Our target is a DUF1433 domain-containing protein from Priestia. The site we are looking at combines an exposed beta strand with neighboring loops and helices, where hydrophobic side chains sit among glutamates.

Here is the target: MSDQELAEQHGKKMKPAIKKLLKEQDINHFITSIHFEDDIYINPMGHIIVDGYVNNDPKYSFSADLLMTSKEVGSLSTSPELSEKFIDKDEEARLLKEAEEEDKQNSGK

And here is our starting binder, a nanobody: QVQLQESGGGLVQAGESLRLSCAASGGTSSVKIMGWFRQAPGKEREFVASINLKNGFIYAMDFVKGRFTISRDNSKNTLYLQMNSLKPEDTAVYYCAATRLRDGTLNPLLYQYWGQGTQVTVSS

Predicted structure:
Amino acid sequence: MSDQELAEQHGKKMKPAIKKLLKEQDINHFITSIHFEDDIYINPMGHIIVDGYVNNDPKYSFSADLLMTSKEVGSLSTSPELSEKFIDKDEEARLLKEAEEEDKQNSGK
Amino acid sequence: QVQLQESGGGLVQAGESLRLSCAASGGTSSVKIMGWFRQAPGKEREFVASINLKNGFIYAMDFVKGRFTISRDNSKNTLYLQMNSLKPEDTAVYYCAATRLRDGTLNPLLYQYWGQGTQVTVSS
């Protein structure tokens, strides 16, 4: 079996693990559907890449980086547009307020 | 107080590789995300990539896909950026940053801790 054929087999097998990571991150329940691209490939670093997008919109894209030797997802990257949907807005607001207060103390404002 | 110190910058030729390191120390238990920003001359500070320290979730810009890899050595509290196939347009000061926010973000105001930066210069 070719390296490409083995990569496709492993990539398909790993789709449930990729979905699990996406759903765990999705605290705002933004994701309504997940689509995996058919093209599973090996990047120049030798990692298996499974790409996709959510909500039938390619700007909400993700890319899973897999190793042939691992039963776990190595990493899962998301587009800026998708990553922004995962942010806890209350936590974001609190941290921005803290940053503004620290800046006033340091700058004399 | 969390302190971040970058290293590994330098002058290289186009097509070469560099590995940046960021050592984190002091009170790091509240930090959930570590990442890299860069700032080229005359430009705004730009998000490169981040990694969630617990689950390994990576948020990376499209321009780094296939060339840069973010990683962490959990035993040493060290963040890495492996930069391959470097181009002159990658020339910038690279900053290590950390946030208490659960997710990576491109907004530098949401990162509470910053290193001093390390210069990367890529000549043609």
């Amino acid at each position: 079996m070719s390296d490409q054929e083995l990569a496709e087999q492993h990539g398909k097998k790993m789709k449930p693990a990729i979905k699990k990571l996406l759903k765990e991150q999705d605290i705002n329940h933004f994701i309504t559907s997940i689509h995996f691209e058919d093209d599973i490939y090996i990047n120049p670093m030798g990692h298996i890449i499974v790409d996709g997008y959510v909500n039938n919109d390619p700007k909400y894209s993700f890319s899973a980086d897999l190793l042939m030797t691992s039963k776990e997802v190595g990493s899962l990257s998301t587009s800026p547009e998708l990553s922004e949907k995962f942010i806890d807005k209350d936590e974001e607001a609190r941290l921005l307020k803290e940053a503004e207060e620290e800046d006033k103390q340091n700058s004399g404002k | 107080q969390v302190q971040l110190q970058e290293s590994g910058g330098g002058l290289v030729q186009a097509g070469e590789s560099l590995r940046l390191s960021c050592a984190a120390s002091g009170g790091t238990s509240s930090v959930k995300i570590m990442g890299w920003f860069r700032q080229a001359p005359g430009k705004e500070r730009e998000f490169v990539a981040s990694i969630n320290l617990k689950n390994g979730f990576i948020y990376a810009m499209d321009f780094v896909k296939g060339r840069f890899t973010i990683s962490r050595d959990n035993s040493k509290n060290t963040l890495y950026l492996q930069m391959n196939s470097l181009k002159p347009e990658d020339t910038a000061v690279y900053y290590c940053a950390a946030t208490r926010l659960r997710d990576g973000t491109l907004n530098p105001l949401l990162y509470q801790y910053w290193g001093q930066g390390t210069q990367v210069t890529v000549s043609s």

Every structure and every change in binding here comes from computation, with nothing measured at the bench. Numbering is sequential along each chain. At the outset, the nanobody's CDR2 loop pairs with the target's strand at L76 and T78, while CDR3 reaches the helix around target L95. Each step makes two mutations in the parent sequence, our best binder so far, and they carry forward only if they improve on it.

## Step 1

We check I58→W with R102→S in silico, and it looks like a wash. Tryptophan lies against target S75 and S77 but loses isoleucine's backbone hydrogen bonds to L76 and T78. Serine trades arginine's bonds to the target backbone at Q25 and F86 for bonds to E91. Gains may be offsetting losses.

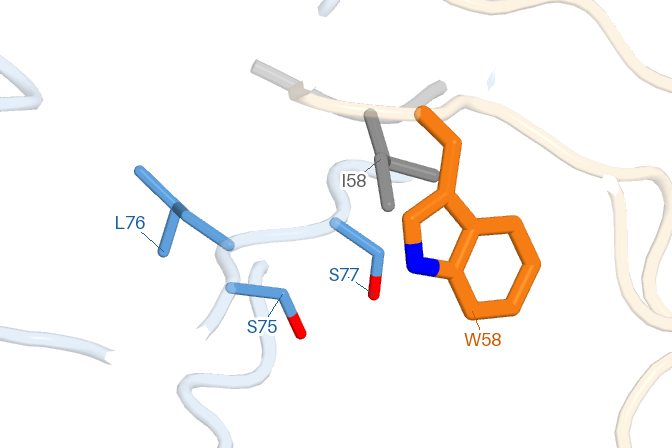
I58→W near target S75, L76 and S77, with the old side chain gray, the new one orange and the target blue. Here and below, any dashes link polar atoms that lie close in one sampled model; a bond that most other predictions lack is treated as absent in the text.

## Step 2

Our summary for T99→L with L109→F is a large predicted setback. In the parent sequence these CDR3 residues only graze the target's helix, at L95, L96 and A99. The variant cannot be placed reliably, so the contacts offer no explanation.

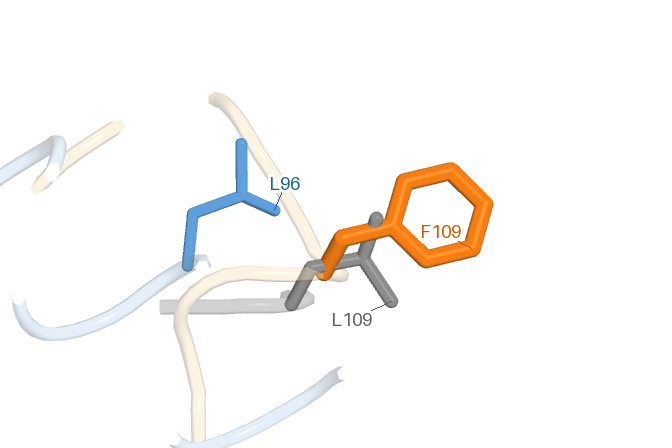
L109→F beside target L96.

## Step 3

The computed binding call for I58→Y with L110→R is a heavy loss. Binder L110 normally rests against target E92 and L96. Arginine might complement the glutamate yet suit the leucine poorly, though with no dependable pose we cannot separate that from the CDR2 mutation.

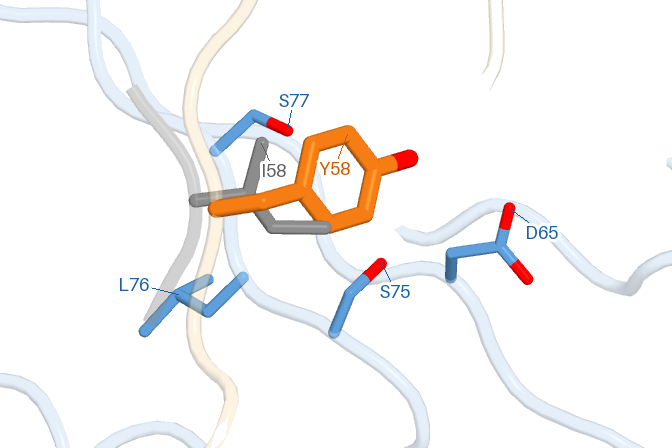
I58→Y, laid onto the parent's pose, near target D65, S75, L76 and S77.

## Step 4

Once I58→H and L101→H are made, the binder is expected to grip far more loosely than the parent sequence. Binder L101 ordinarily nestles among target E91, E92 and L95. Polar histidines may be poor substitutes for both aliphatic side chains, but the variant's placement is uncertain.

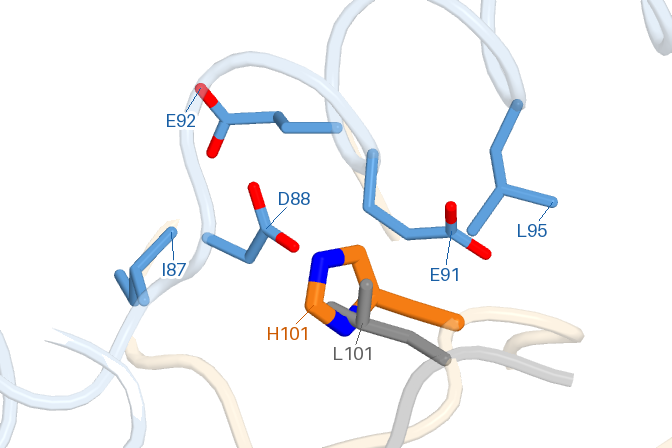
L101→H among target I87, E91, E92 and L95.

## Step 5

Checked in silico, I58→V with R100→E looks about even. Valine, beta-branched like isoleucine, keeps the backbone pairing with target L76 and T78. Glutamate gives up the salt bridge to target E98, but also removes a positive charge near target R94. That bridge seems dispensable here.

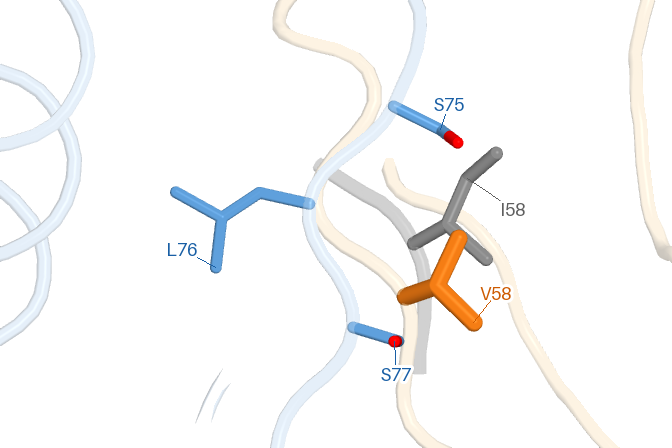
I58→V alongside target S75, L76 and S77.

## Step 6

In summary, I58→N with L110→I is a major predicted setback. No trustworthy pose emerges. Asparagine generally favors strands less than isoleucine does, and the altered branching at binder position 110 could spoil the fit against target L96. Either might be responsible.

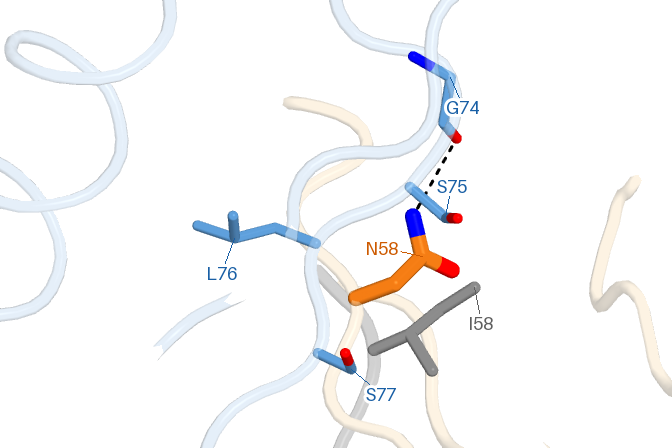
I58→N near target G74, S75, L76 and S77.

## Step 7

The modelled binding call for N52→H with Y59→Q is a large gain. Where tyrosine leans on target P80 and S83, glutamine keeps the S83 contact and hydrogen-bonds to T78. A slimmer polar side chain may suit these hydroxyl-bearing neighbors. Binder position 52 has no consistent target contact before or after, though it could act indirectly. Both CDR2 mutations enter the parent sequence.

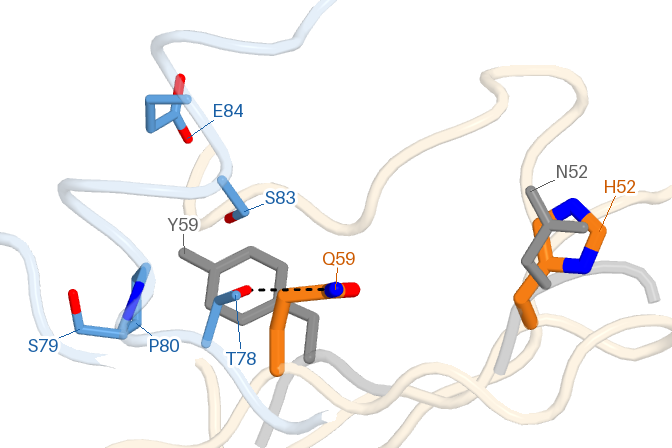
Y59→Q and N52→H, with target T78, P80 and S83.

## Step 8

With Q59→Y and R102→I in place, the predicted grip is much looser than the parent's. We remove the glutamine that bonds to target T78, along with the arginine that bonds to the target backbone at Q25 and F86. Both losses could matter, but the new arrangement is unresolved.

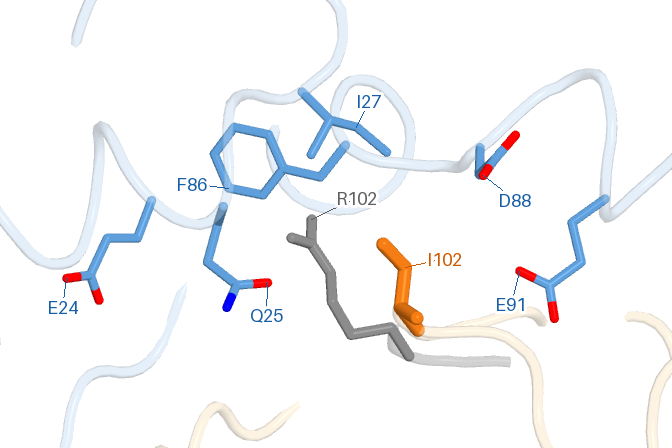
R102→I near target Q25, I27 and F86.

## Step 9

We check L101→F with G104→R in silico, and it looks like a severe downgrade. In the parent, L101 fits against target I87, E91 and L95, and the backbone of G104 bonds to target S83. Extra bulk may crowd CDR3, although we have no reliable pose to confirm it.

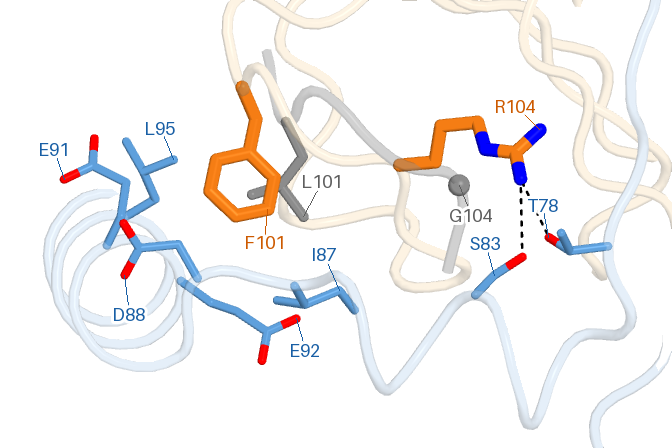
L101→F and G104→R, with target S83, I87, E91 and L95.

## Step 10

The summary for R100→D with L110→Y is a steep computed setback. Aspartate replaces the salt-bridge partner of target E98 with a like charge, while tyrosine replaces a leucine seated against target E92, L95 and L96. The earlier tolerance of glutamate at binder position 100 makes us suspect tyrosine, but the pose is too uncertain to tell.

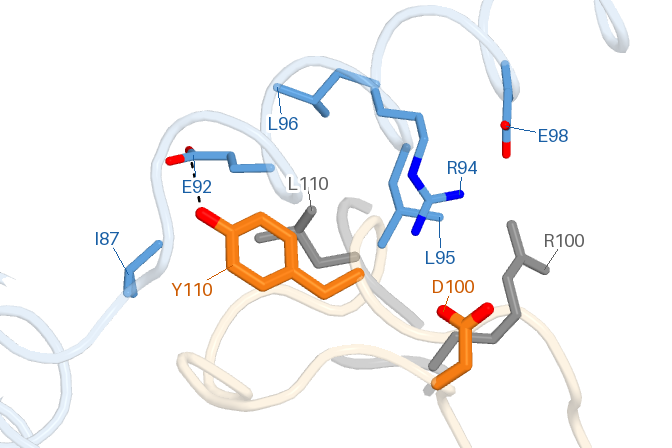
L110→Y and R100→D, with target E92, L95, L96 and E98.

## Step 11

For R100→L with R102→G, the predicted binding call is a large loss. Gone are the side chains that reach target E98 and the target backbone at Q25 and F86. Glycine may also make CDR3 floppier, though no convincing placement is available to inspect.

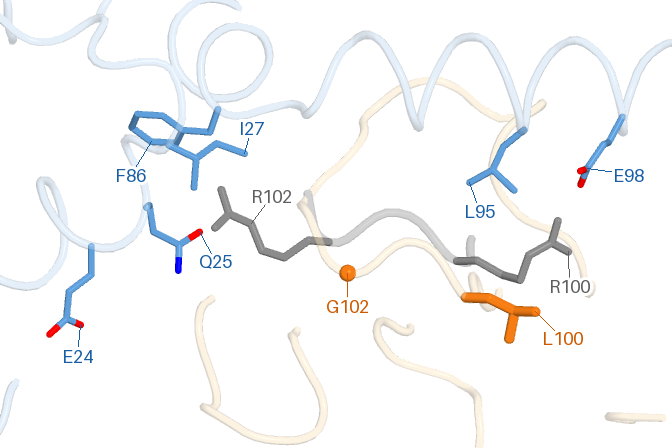
R102→G and R100→L, with target Q25, F86, L95 and E98.

## Step 12

Once I33→A and Q59→T are made, the binder is expected to grip more tightly than the parent sequence. Threonine hydrogen-bonds to target S83 instead of T78 and also touches P80, plausibly because it offers both a hydroxyl and a methyl group. Binder position 33, in CDR1, makes no lasting contact either way, so its share is unknown. Both mutations carry forward.

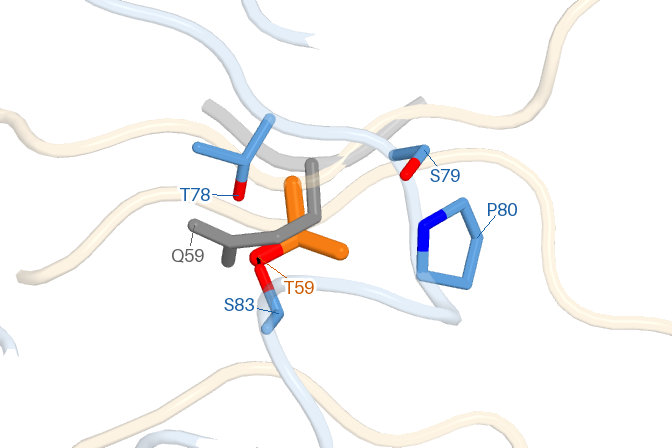
Q59→T beside target T78, P80 and S83.

## Step 13

Checked in silico, I58→A with T59→Q looks like a sharp downgrade. Alanine keeps its backbone bonds but no longer reaches target S77, and glutamine holds target S83 while losing P80. Binder A60 also loses its backbone bond to target T78, suggesting that these side chains help seat the strand.

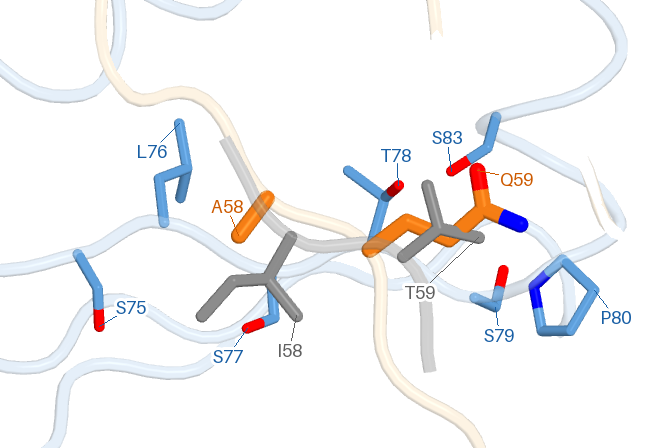
I58→A and T59→Q, with target S77, T78, P80 and S83.

## Step 14

We can sum up R100→Y with R102→H as a large modelled setback. Tyrosine stays against target L95 without the E98 salt bridge. Histidine merely brushes target Q25 and F86, and neighboring binder D103 loses hold of both. Perhaps histidine lacks the reach to reproduce arginine's hydrogen bonds.

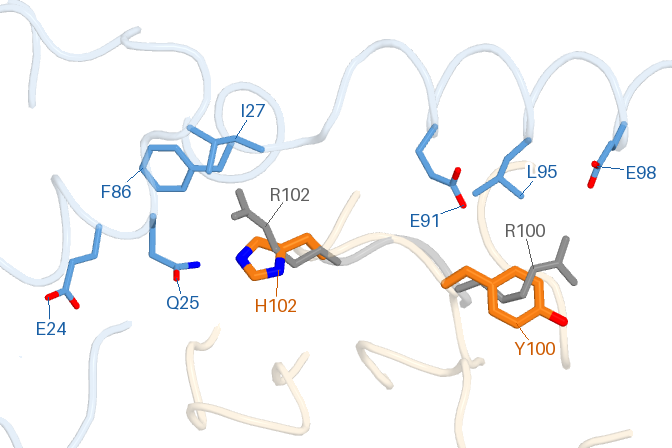
R102→H and R100→Y, with target Q25, F86, L95 and E98.

## Step 15

The computed binding call for F57→A with G104→N is a substantial loss. Phenylalanine covers target Q25 and L76, which alanine scarcely reaches, while binder position 104 remains peripheral. Hydrogen bonds from binder A60 to target T78 and binder D103 to target Q25 also disappear. The missing ring is a plausible cause, though replacing glycine could strain CDR3.

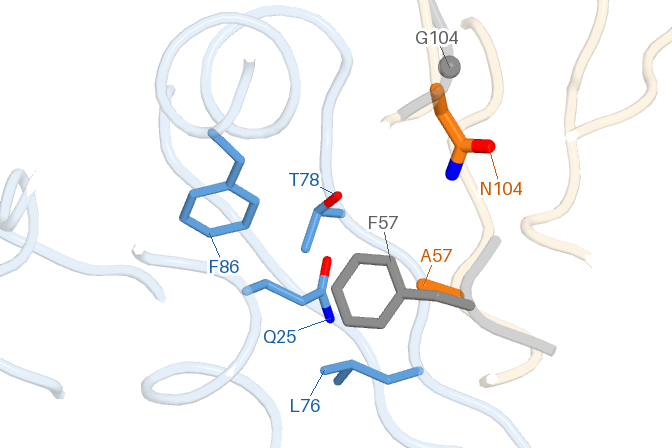
F57→A and G104→N, with target Q25, L76, T78 and F86.

## Step 16

After R100→P and D103→V, the binder is predicted to hold on more tightly than the parent sequence. Proline keeps contact with target L95, forgoes the E98 salt bridge and may stiffen CDR3. Valine surrenders aspartate's hydrogen bond to target Q25 and settles against S83, F86 and I87, a largely hydrophobic patch that probably prefers an uncharged partner. Binder T105, L109 and Q112 gain packing contacts too. We keep both mutations.

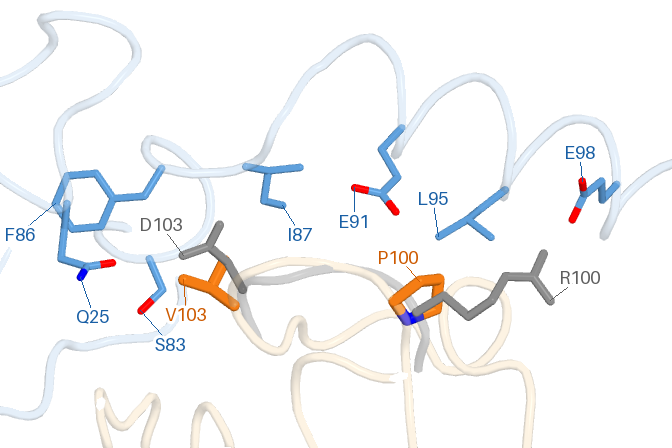
D103→V and R100→P, with target S83, F86, I87 and L95.

## Step 17

We check F57→Y with P100→V in silico, and it looks like a downgrade. Tyrosine picks up target L21 but leaves T78 and F86, as though its hydroxyl shifts the ring. Valine still meets target L95, yet binder Q112 loses its hydrogen bond to target E98, possibly through a change in loop shape.

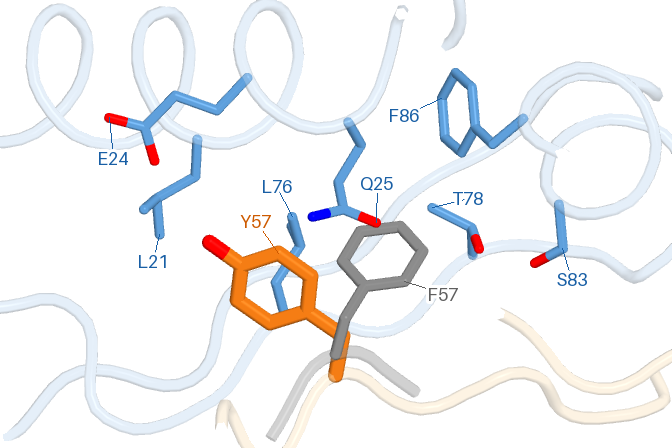
F57→Y among target L21, Q25, L76, T78 and F86.

## Step 18

Our summary for I58→N with V103→L is a large predicted setback. Asparagine keeps its backbone pairing and even adds a hydrogen bond to target S77. However, leucine loses target I87, binder F57 loses target T78 and F86, and binder A60 loses its backbone bond. The added bond apparently cannot make up for the poorer fit.

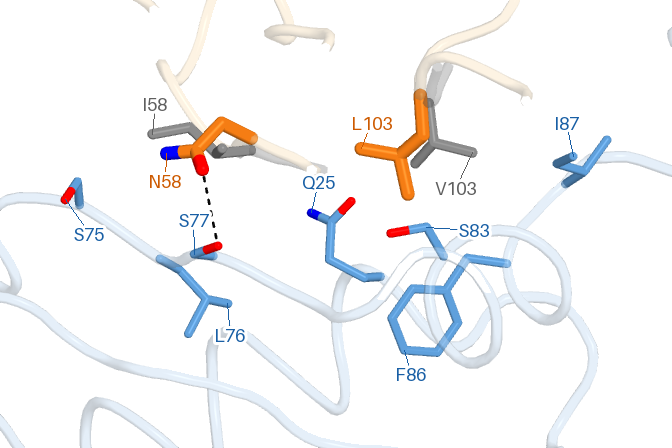
I58→N and V103→L, with target S77, S83, F86 and I87.

## What this target asks of a binder

The best design carries I33→A, N52→H, Y59→T, R100→P and D103→V, and its predicted binding is far better than that of the starting nanobody.

Here is its sequence: QVQLQESGGGLVQAGESLRLSCAASGGTSSVKAMGWFRQAPGKEREFVASIHLKNGFITAMDFVKGRFTISRDNSKNTLYLQMNSLKPEDTAVYYCAATPLRVGTLNPLLYQYWGQGTQVTVSS

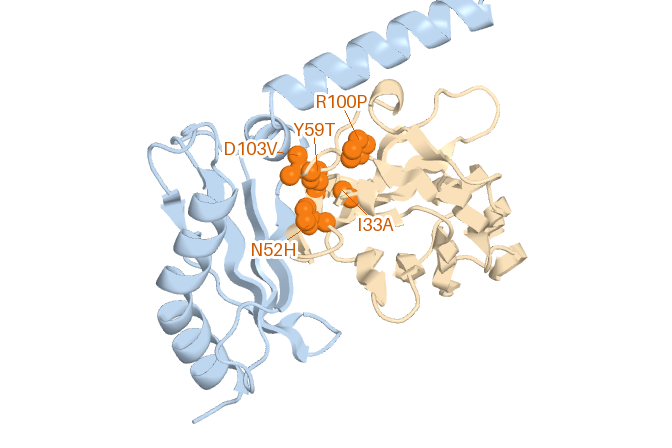
The whole final complex, with the target pale blue, the binder pale orange and side chains that differ from the start as orange spheres.

The predictions favor a binder whose backbone at positions 58 and 60 pairs with the target's strand at L76 and T78. Around that pairing, they favor phenylalanine at binder position 57, isoleucine at 58 and a small, polar threonine at 59. Valine and tryptophan appear tolerable at 58, so size alone is no guide there.

In CDR3 they favor moderately sized nonpolar side chains: proline at 100 and leucines at 101 and 110 around target L95, and valine at 103 against target F86 and I87. Binder position 102 seems to need well-placed hydrogen bonds, which arginine supplies and serine may replace, while the salt bridge to target E98 looks optional.

They discourage aromatic replacements at binder positions 101 and 110, alanine at 57 or 58, asparagine at 58, and replacing the glycine at 104. Because the mutations always come in pairs, each of these preferences remains an inference.